Side-chain recognition between a minibinder and an Lrp/AsnC family regulator

The starting design is a 93-residue minibinder directed at an Lrp/AsnC family transcriptional regulator from a Candidatus Bathyarchaeota archaeon. Every structure and every effect on binding described here is predicted by computation, not measured.

Target sequence: MAGEIAAIINIFVETEWMEKVTEAVASLPEIVDVYEVTGEFDLVAVARANDISEFRRLIKDKVMKIKGIKSTVTSIILYTHKKDGKLIIE

Starting design: SDERERLANEALRRLVDFIRELRRGGKEPVFRIRWEPGDDEDKLIAIVEVEVGGSVSEEEERRLARLLRAFAYAFRLLMEDDVEVIVRLRRRQ

Modelled complex:
């Protein structure tokens, strides 16, 4: 479907909650990748949703309900130029 | 509903298209949505942030503001009462 939304979700996590938050985020079917990172954020997740409503439910009803998450920042993926080491041609 | 979804998708696409235009023009745009817990467990705050470099013209900034307001309106309708949508547009120095 051409209306899919792919997004990067940067996640700030309360220190004591890291393991529980990581498990919970990784269990979500809309989340295709989860990385624990150095830098400004604690986790970086890659998400796919069929449309903005599904993305809304993912954030509002699932991700932000996970205890231990302080906040998240969503960046919309405009194009995927390379994935899993392979160039993407559109 | 399908109408609210369609309006929000269209408004987002128009905003993103202009963000891309500004990027190609060297205007250094940033678009992000920050999500924070609200006053109680069932409330969220969505902060829709757009920033542009100082080289953006006043006309470009006005157009960006119109597109951002249109997205925010459609997004609020889609998000319902349990999400407070805050919109920020900033011009960097």
């Amino acid at each position: 479907m051409a209306g899919e939304i792919a997004a990067i979700i940067n996640i700030f996590v309360e220190t004591e909650w890291m393991e529980k938050v990581t498990e919970a985020v990784a269990s979500l079917p809309e989340i295709v990748d989860v990385y624990e990172v150095t830098g400004e954020f604690d986790l970086v997740a890659v998400a796919r949703a069929n449309d903005i409503s599904e993305f809304r439910r993912l954030i509002k009803d699932k991700v932000m309900k996970i205890k231990g998450i302080k906040s998240t920042v969503t960046s919309i993926i405009l194009y995927t130029h390379k994935k899993d080491g392979k160039l993407i041609i559109e | 509903s399908d109408e609210r979804e369609r309006l929000a998708n269209e408004a987002l696409r128009r905003l993103v298209d202009f963000i891309r235009e500004l990027r190609r023009g060297g205007k250094e745009p940033v678009f992000r949505i920050r999500w924070e817990p609200g006053d109680d467990e069932d409330k969220l705050i969505a902060i829709v942030e757009v920033e542009v470099g100082g080289s953006v013209s006043e006309e470009e900034e006005r157009r960006l503001a119109r597109l951002l307001r249109a997205f925010a309106y459609a997004f609020r309708l889609l998000m319902e009462d349990d999400v407070e949508v805050i919109v920020r547009l900033r011009r960097r120095q």

The binder's first strand pairs with a target strand, making backbone hydrogen bonds from Ile33 and Trp35 to target Thr74 and Thr72. Its first helix runs from target Asp51 and Ile52 to target Leu78 and Tyr79. Its second helix and neighbouring residues cover the target's helical surface at Ile52, Arg56, Lys60 and Met64, with binder Asp82 forming a salt bridge to that lysine.

1. The first candidate carries E36K, a charge reversal on the first strand, where Glu36 only grazes target Met64 and Ser71. It ranks level with the starting design, which remains the current lead. Lysine makes the same faint contacts, suggesting that charge matters little here.

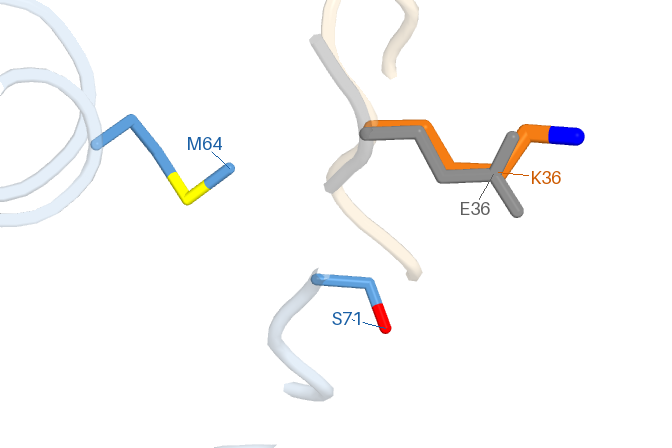
E36K is shown beside target Met64 and Ser71, with the old side chain gray, the new one orange and target residues blue. In every panel, a dashed line is a polar contact in that particular model; some don't hold up in repeat predictions, and the text doesn't count them.

2. L44E changes a second-strand leucine that rests against target Lys60 and Met64. The candidate scores far below the current lead. No reliable bound arrangement emerges, so new contacts cannot be assigned. Although glutamate could in principle pair with the lysine, covering a charge beside the methionine probably costs more than it returns.

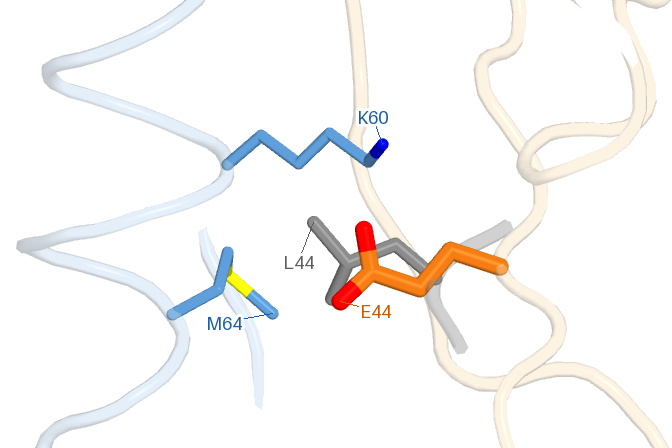
The L44E site is shown with target Lys60 and Met64.

3. R20E+M79L alters both helices. Binder Arg20 lies against target Tyr79 and hydrogen-bonds to it, while binder Met79 contacts target Arg56. The modelled interface deteriorates sharply. The binder can no longer be placed with confidence. Losing the arginine's hold on the tyrosine is a plausible cause, but the methionine replacement may also contribute.

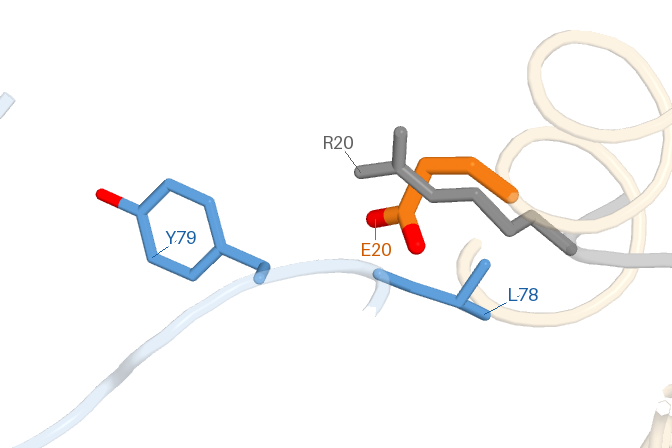
R20E is shown near target Leu78 and Tyr79.

4. R32M+L44M puts methionine in place of Arg32, which lies on target Val73, and Leu44, which meets target Lys60 and Met64. This candidate ranks worse. Both methionines keep those partners, but binder Asp42 loses its salt bridge to target Lys65. A more flexible chain at position 44 may support this region less well, though neither mutation is tested alone.

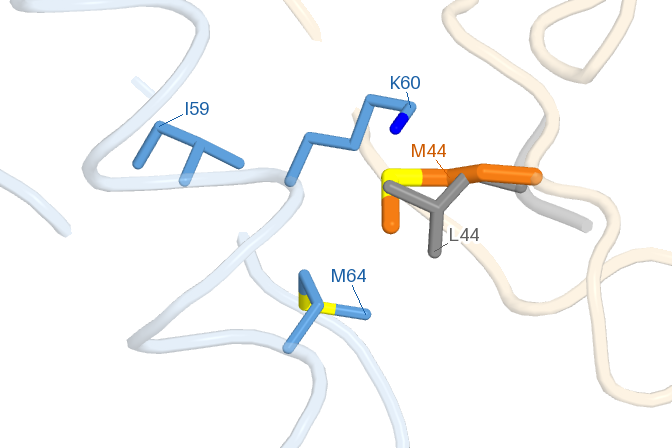
L44M appears with target Ile59, Lys60 and Met64.

5. In A8L+I33V, the residues replaced are Ala8, which touches target Ile52, and Ile33, whose backbone pairs with target Thr74. The pair scores below the current lead. Both contacts persist and binder Glu5 gains a hydrogen bond to target Ser53. However, binder Trp35 loses its hydrogen bond to Thr74, binder Phe75 leaves Ile52, and the binder's Asp42 salt bridge disappears. The altered volumes may shift how the binder sits.

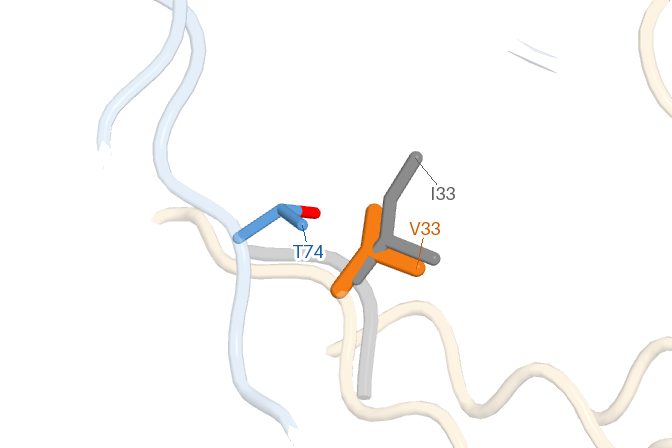
I33V is shown opposite target Thr74.

6. L12F enlarges a first-helix leucine that scarcely reaches target Ile52. The modelled interface improves, and this candidate becomes the current lead. Phe12 nestles against target Ile5, Ile52 and Ile76, apparently filling a hydrophobic hollow that leucine leaves open. Nearby, binder Asn9 gains a hydrogen bond to target Asp51, and binder Glu5 trades its proximity to that like charge for a salt bridge with target Arg57. Binder Ala8 eases off Ile52.

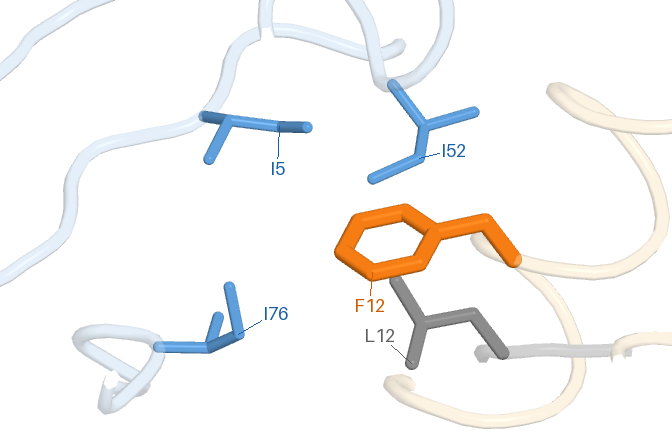
L12F is shown among target Ile5, Ile52 and Ile76.

7. R13E+L78F replaces Arg13, in marginal contact with target Ala2, and the binder's own Leu78, which sits on target Ser53 and Arg56. The result ranks worse than the current lead. Glu13 engages target Ala2 and Gly3, and Phe78 adds target Ile52, but the recently gained links from Glu5 to target Arg57 and Asn9 to target Asp51 vanish. The added contacts seem to displace more valuable ones.

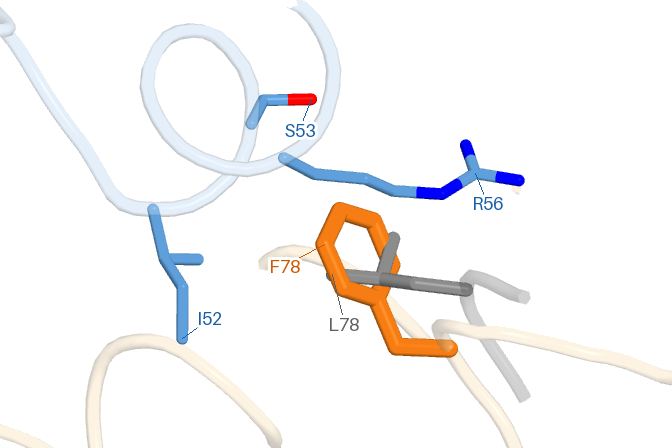
L78F on the binder appears with target Ile52, Ser53 and Arg56.

8. R13N+P29V changes the same arginine, beside target Ala2, and a loop proline with no lasting target contact. The ranking is essentially unchanged, and the current lead stays. Neither new residue settles on the target, and binder Ile19 loses touch with target Leu78 at no evident cost. Both mutated positions appear peripheral.

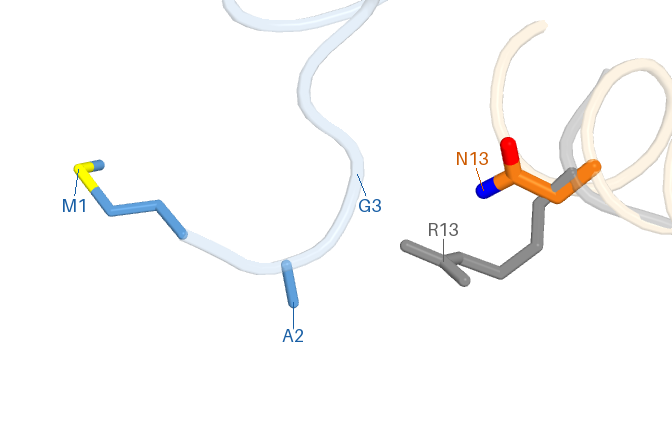
R13N, from the paired mutation, is shown near target Met1, Ala2 and Gly3.

9. R13N now stands alone, again removing the arginine that brushes target Ala2. It scores on a par with the current lead and is not retained. Asn13 skims target Gly3, and binder Asn9 picks up contact with target Ile52. One glancing contact at position 13 seems about as useful as another.

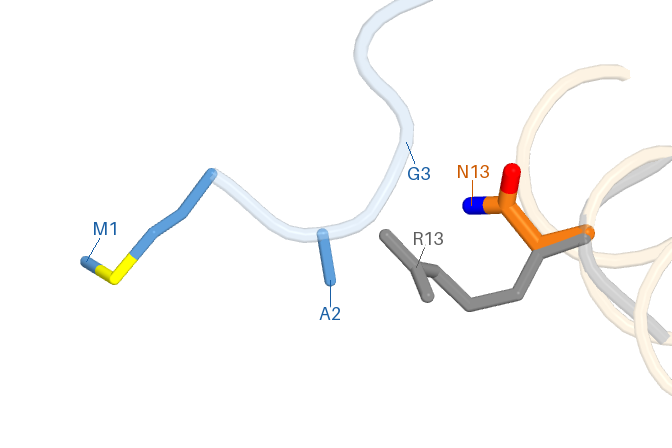
R13N alone is shown near target Met1, Ala2 and Gly3.

10. W35V+E36R changes neighbours on the first strand. Trp35 presses on target Ile59 and Met64 and pairs with the backbone of target Thr72, while Glu36 hardly meets target Met64 and Ser71. The candidate ranks better, and both mutations join L12F in the current lead. Val35 preserves those tryptophan contacts, Arg36 lies against target Ser71, and binder Met79 gains a backbone hydrogen bond to target Lys60. Compact, strand-favoring valine may allow a closer fit, though this comparison cannot divide the credit.

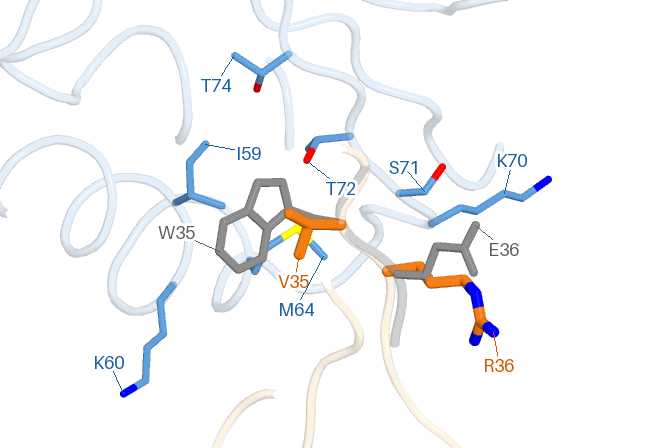
W35V+E36R is shown with target residues including Ile59, Met64, Ser71 and Thr72.

11. A8F+P37R enlarges Ala8, now only just touching target Ile52, and Pro37, which rests on target Met64. This combination ranks far worse. Phe8 reaches target Ile52 and Arg56, and Arg37 hydrogen-bonds to the Met64 backbone. Meanwhile binder Asn9 loses its packing against target Asp51 and its bond to the Ile52 backbone. Bulk at position 8 may dislodge the helix, as the earlier leucine there might have, but losing proline's rigidity could also matter.

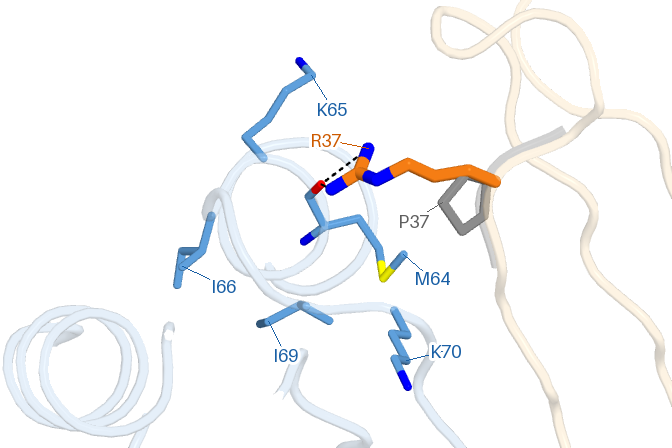
P37R appears with target Met64, Lys65, Ile66, Ile69 and Lys70.

12. R36K exchanges one positive side chain for another where Arg36 meets target Ser71. The modelled interface holds steady, and the current lead keeps arginine. Lysine makes only light contact with target Met64, Lys70 and Ser71. Since lysine also matches glutamate in candidate 1, the gain in candidate 10 probably comes mainly from Val35.

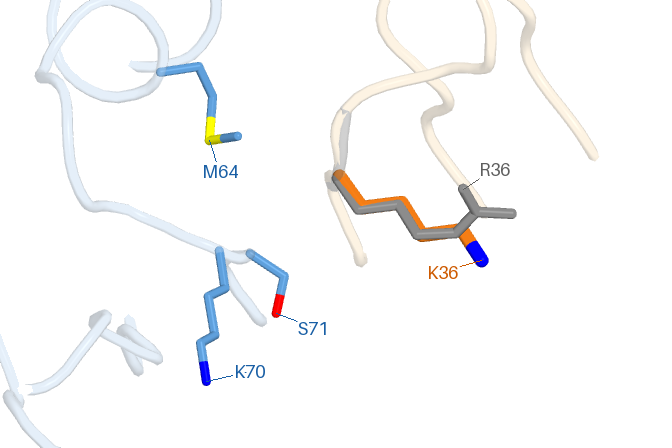
R36K is shown beside target Met64, Lys70 and Ser71.

13. N9M+R24N affects both ends of the first helix. Asn9 hydrogen-bonds to target Asp51 and the backbone of target Ile52, while Arg24 lies against and bonds to target Tyr79. The candidate scores far below the current lead. Met9 touches target Gly3, Ile5 and Ile52 without those bonds, and Asn24 finds no stable partner. Binder Glu5 loses its salt bridge, and binder Ile19 and Arg20 stop packing against target Leu78. The helix has probably lost polar anchors at both ends.

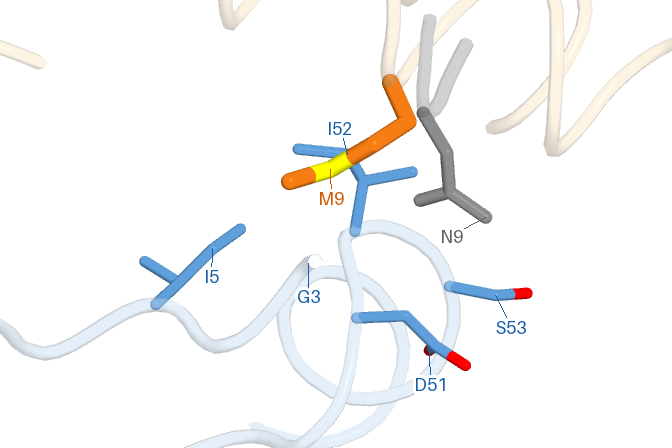
N9M is shown with target Gly3, Ile5, Asp51, Ile52 and Ser53.

14. F12L+F75L substitutes leucine for Phe12, set among target Ile5, Ile52 and Ile76, and Phe75, which covers target Ile52 and Arg56. The modelled interface deteriorates severely. Leu12 retains only Ile5, Leu75 hardly reaches Ile52, and the binder's Glu5 salt bridge breaks. The smaller side chains apparently underfill this patch. That agrees with candidate 6, although the separate cost of F75L is unknown.

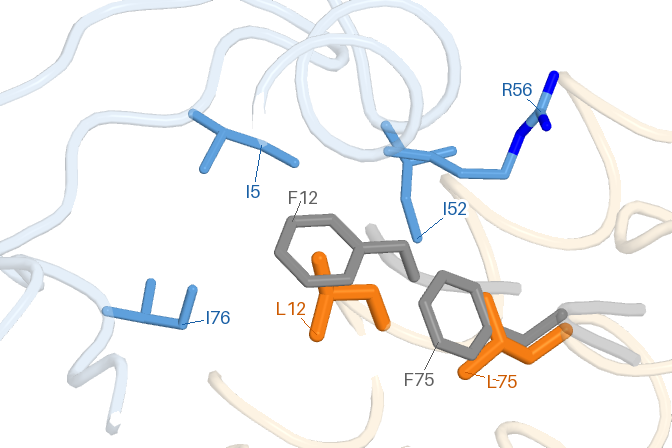
F12L+F75L appears with target Ile5, Ile52, Arg56 and Ile76.

15. P37T+L44Y replaces two residues that lean on target Met64, the leucine also touching target Lys60. It ranks worse than the current lead. Tyr44 keeps both partners and adds a hydrogen bond to target Lys65, whereas Thr37 merely grazes target Met64 and Lys70. The new bond may not repay looser packing around the methionine, or the ring may fit less comfortably than leucine.

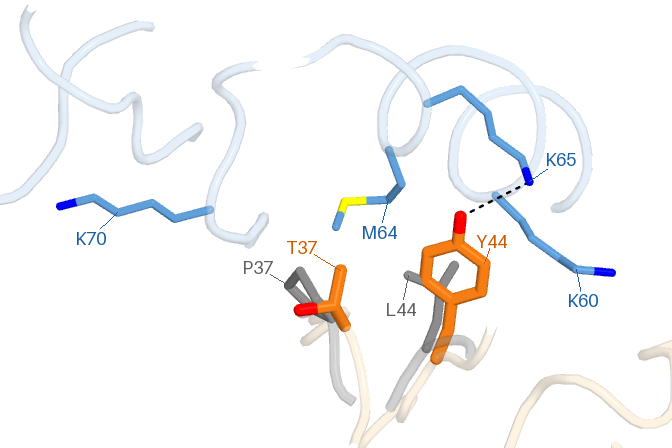
P37T+L44Y is shown with target Lys60, Met64, Lys65 and Lys70.

16. R20Q+F75Y changes Arg20, which spans target Leu78 and Tyr79 and bonds to the leucine's backbone, and Phe75, on target Ile52 and Arg56. The pair scores below the current lead. Tyr75 keeps the ring's contacts, but Gln20 retains only packing against target Leu78. Binder Ile19 and Arg24 also let go of that target loop. These losses point toward the shorter residue at position 20, without excluding a cost from the tyrosine hydroxyl.

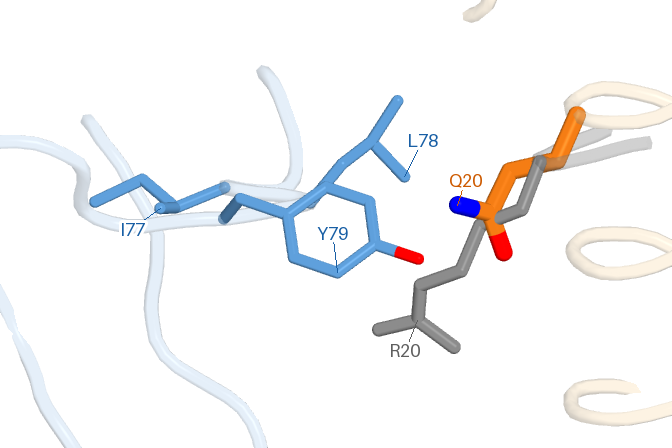
R20Q is shown beside target Ile77, Leu78 and Tyr79.

17. R13N+R32E removes two arginines: Arg13, by now without a consistent target partner, and Arg32, which lies over target Val73. The candidate scores above the current lead and takes its place. Asn13 brushes target Gly3, Glu32 still covers Val73, and binder Phe71 leaves target Ile52, none of which explains the gain. Because R13N alone is neutral in an earlier lead, R32E is the likelier contributor, perhaps through a better charge match with a site bearing several lysines and arginines.

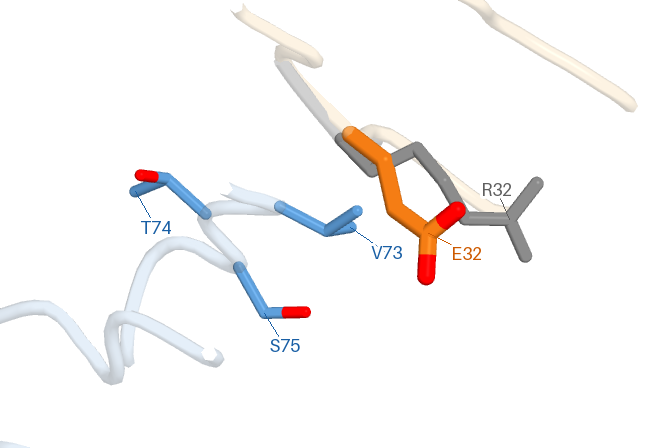
R32E appears opposite target Val73, Thr74 and Ser75.

18. N13Q+V35Y lengthens Asn13, at the fringe of target Gly3, and puts a ring in place of Val35, which meets target Ile59 and Met64 and pairs with target Thr72. The candidate ranks far worse. Both new residues keep those contacts, but binder Arg36 and Pro37 come away from target Ser71 and Met64, and binder Met79 loses its bond to target Lys60. That bond is also absent with tryptophan at position 35, suggesting that a large ring props the surfaces apart.

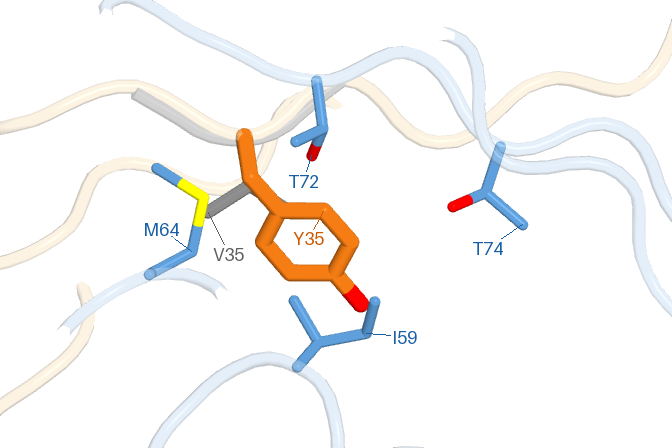
V35Y is shown with target Ile59, Met64, Thr72 and Thr74.

The best design overall is candidate 17, which carries L12F+R13N+R32E+W35V+E36R. It ranks far better than the starting design, and its interface is predicted with confidence.

Final design: SDERERLANEAFNRLVDFIRELRRGGKEPVFEIRVRPGDDEDKLIAIVEVEVGGSVSEEEERRLARLLRAFAYAFRLLMEDDVEVIVRLRRRQ

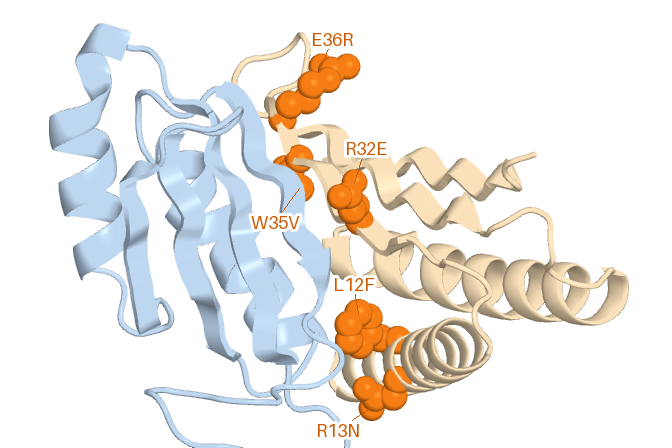
The final complex shows the target in pale blue and the binder in pale orange, with side chains that differ from the start as orange spheres.

For this target, the predictions favor a binder strand paired with target Thr72 and Thr74, flanked by hydrophobic side chains of suitable size. Around target Ile52 they favor phenylalanine at binder position 12 and, less certainly, at 75. Around target Met64 they favor more compact residues: binder Val35, Pro37 and Leu44.

The preferred designs also anchor the first helix through polar groups. Binder Glu5 and Asn9 engage target Arg57 and Asp51 at one end, and binder Arg20 and Arg24 hold the target's Leu78 and Tyr79 loop at the other. Glutamate appears useful at binder position 32, while 36 accepts either charge and 13 accepts arginine or asparagine.

The predictions disfavor an acidic residue at binder position 44. On the less direct evidence of paired mutations, they also disfavor bulk at 8, large rings at 35, and replacement of the helix anchors. An added contact tends to help only when the surrounding hydrogen bonds and packing survive it.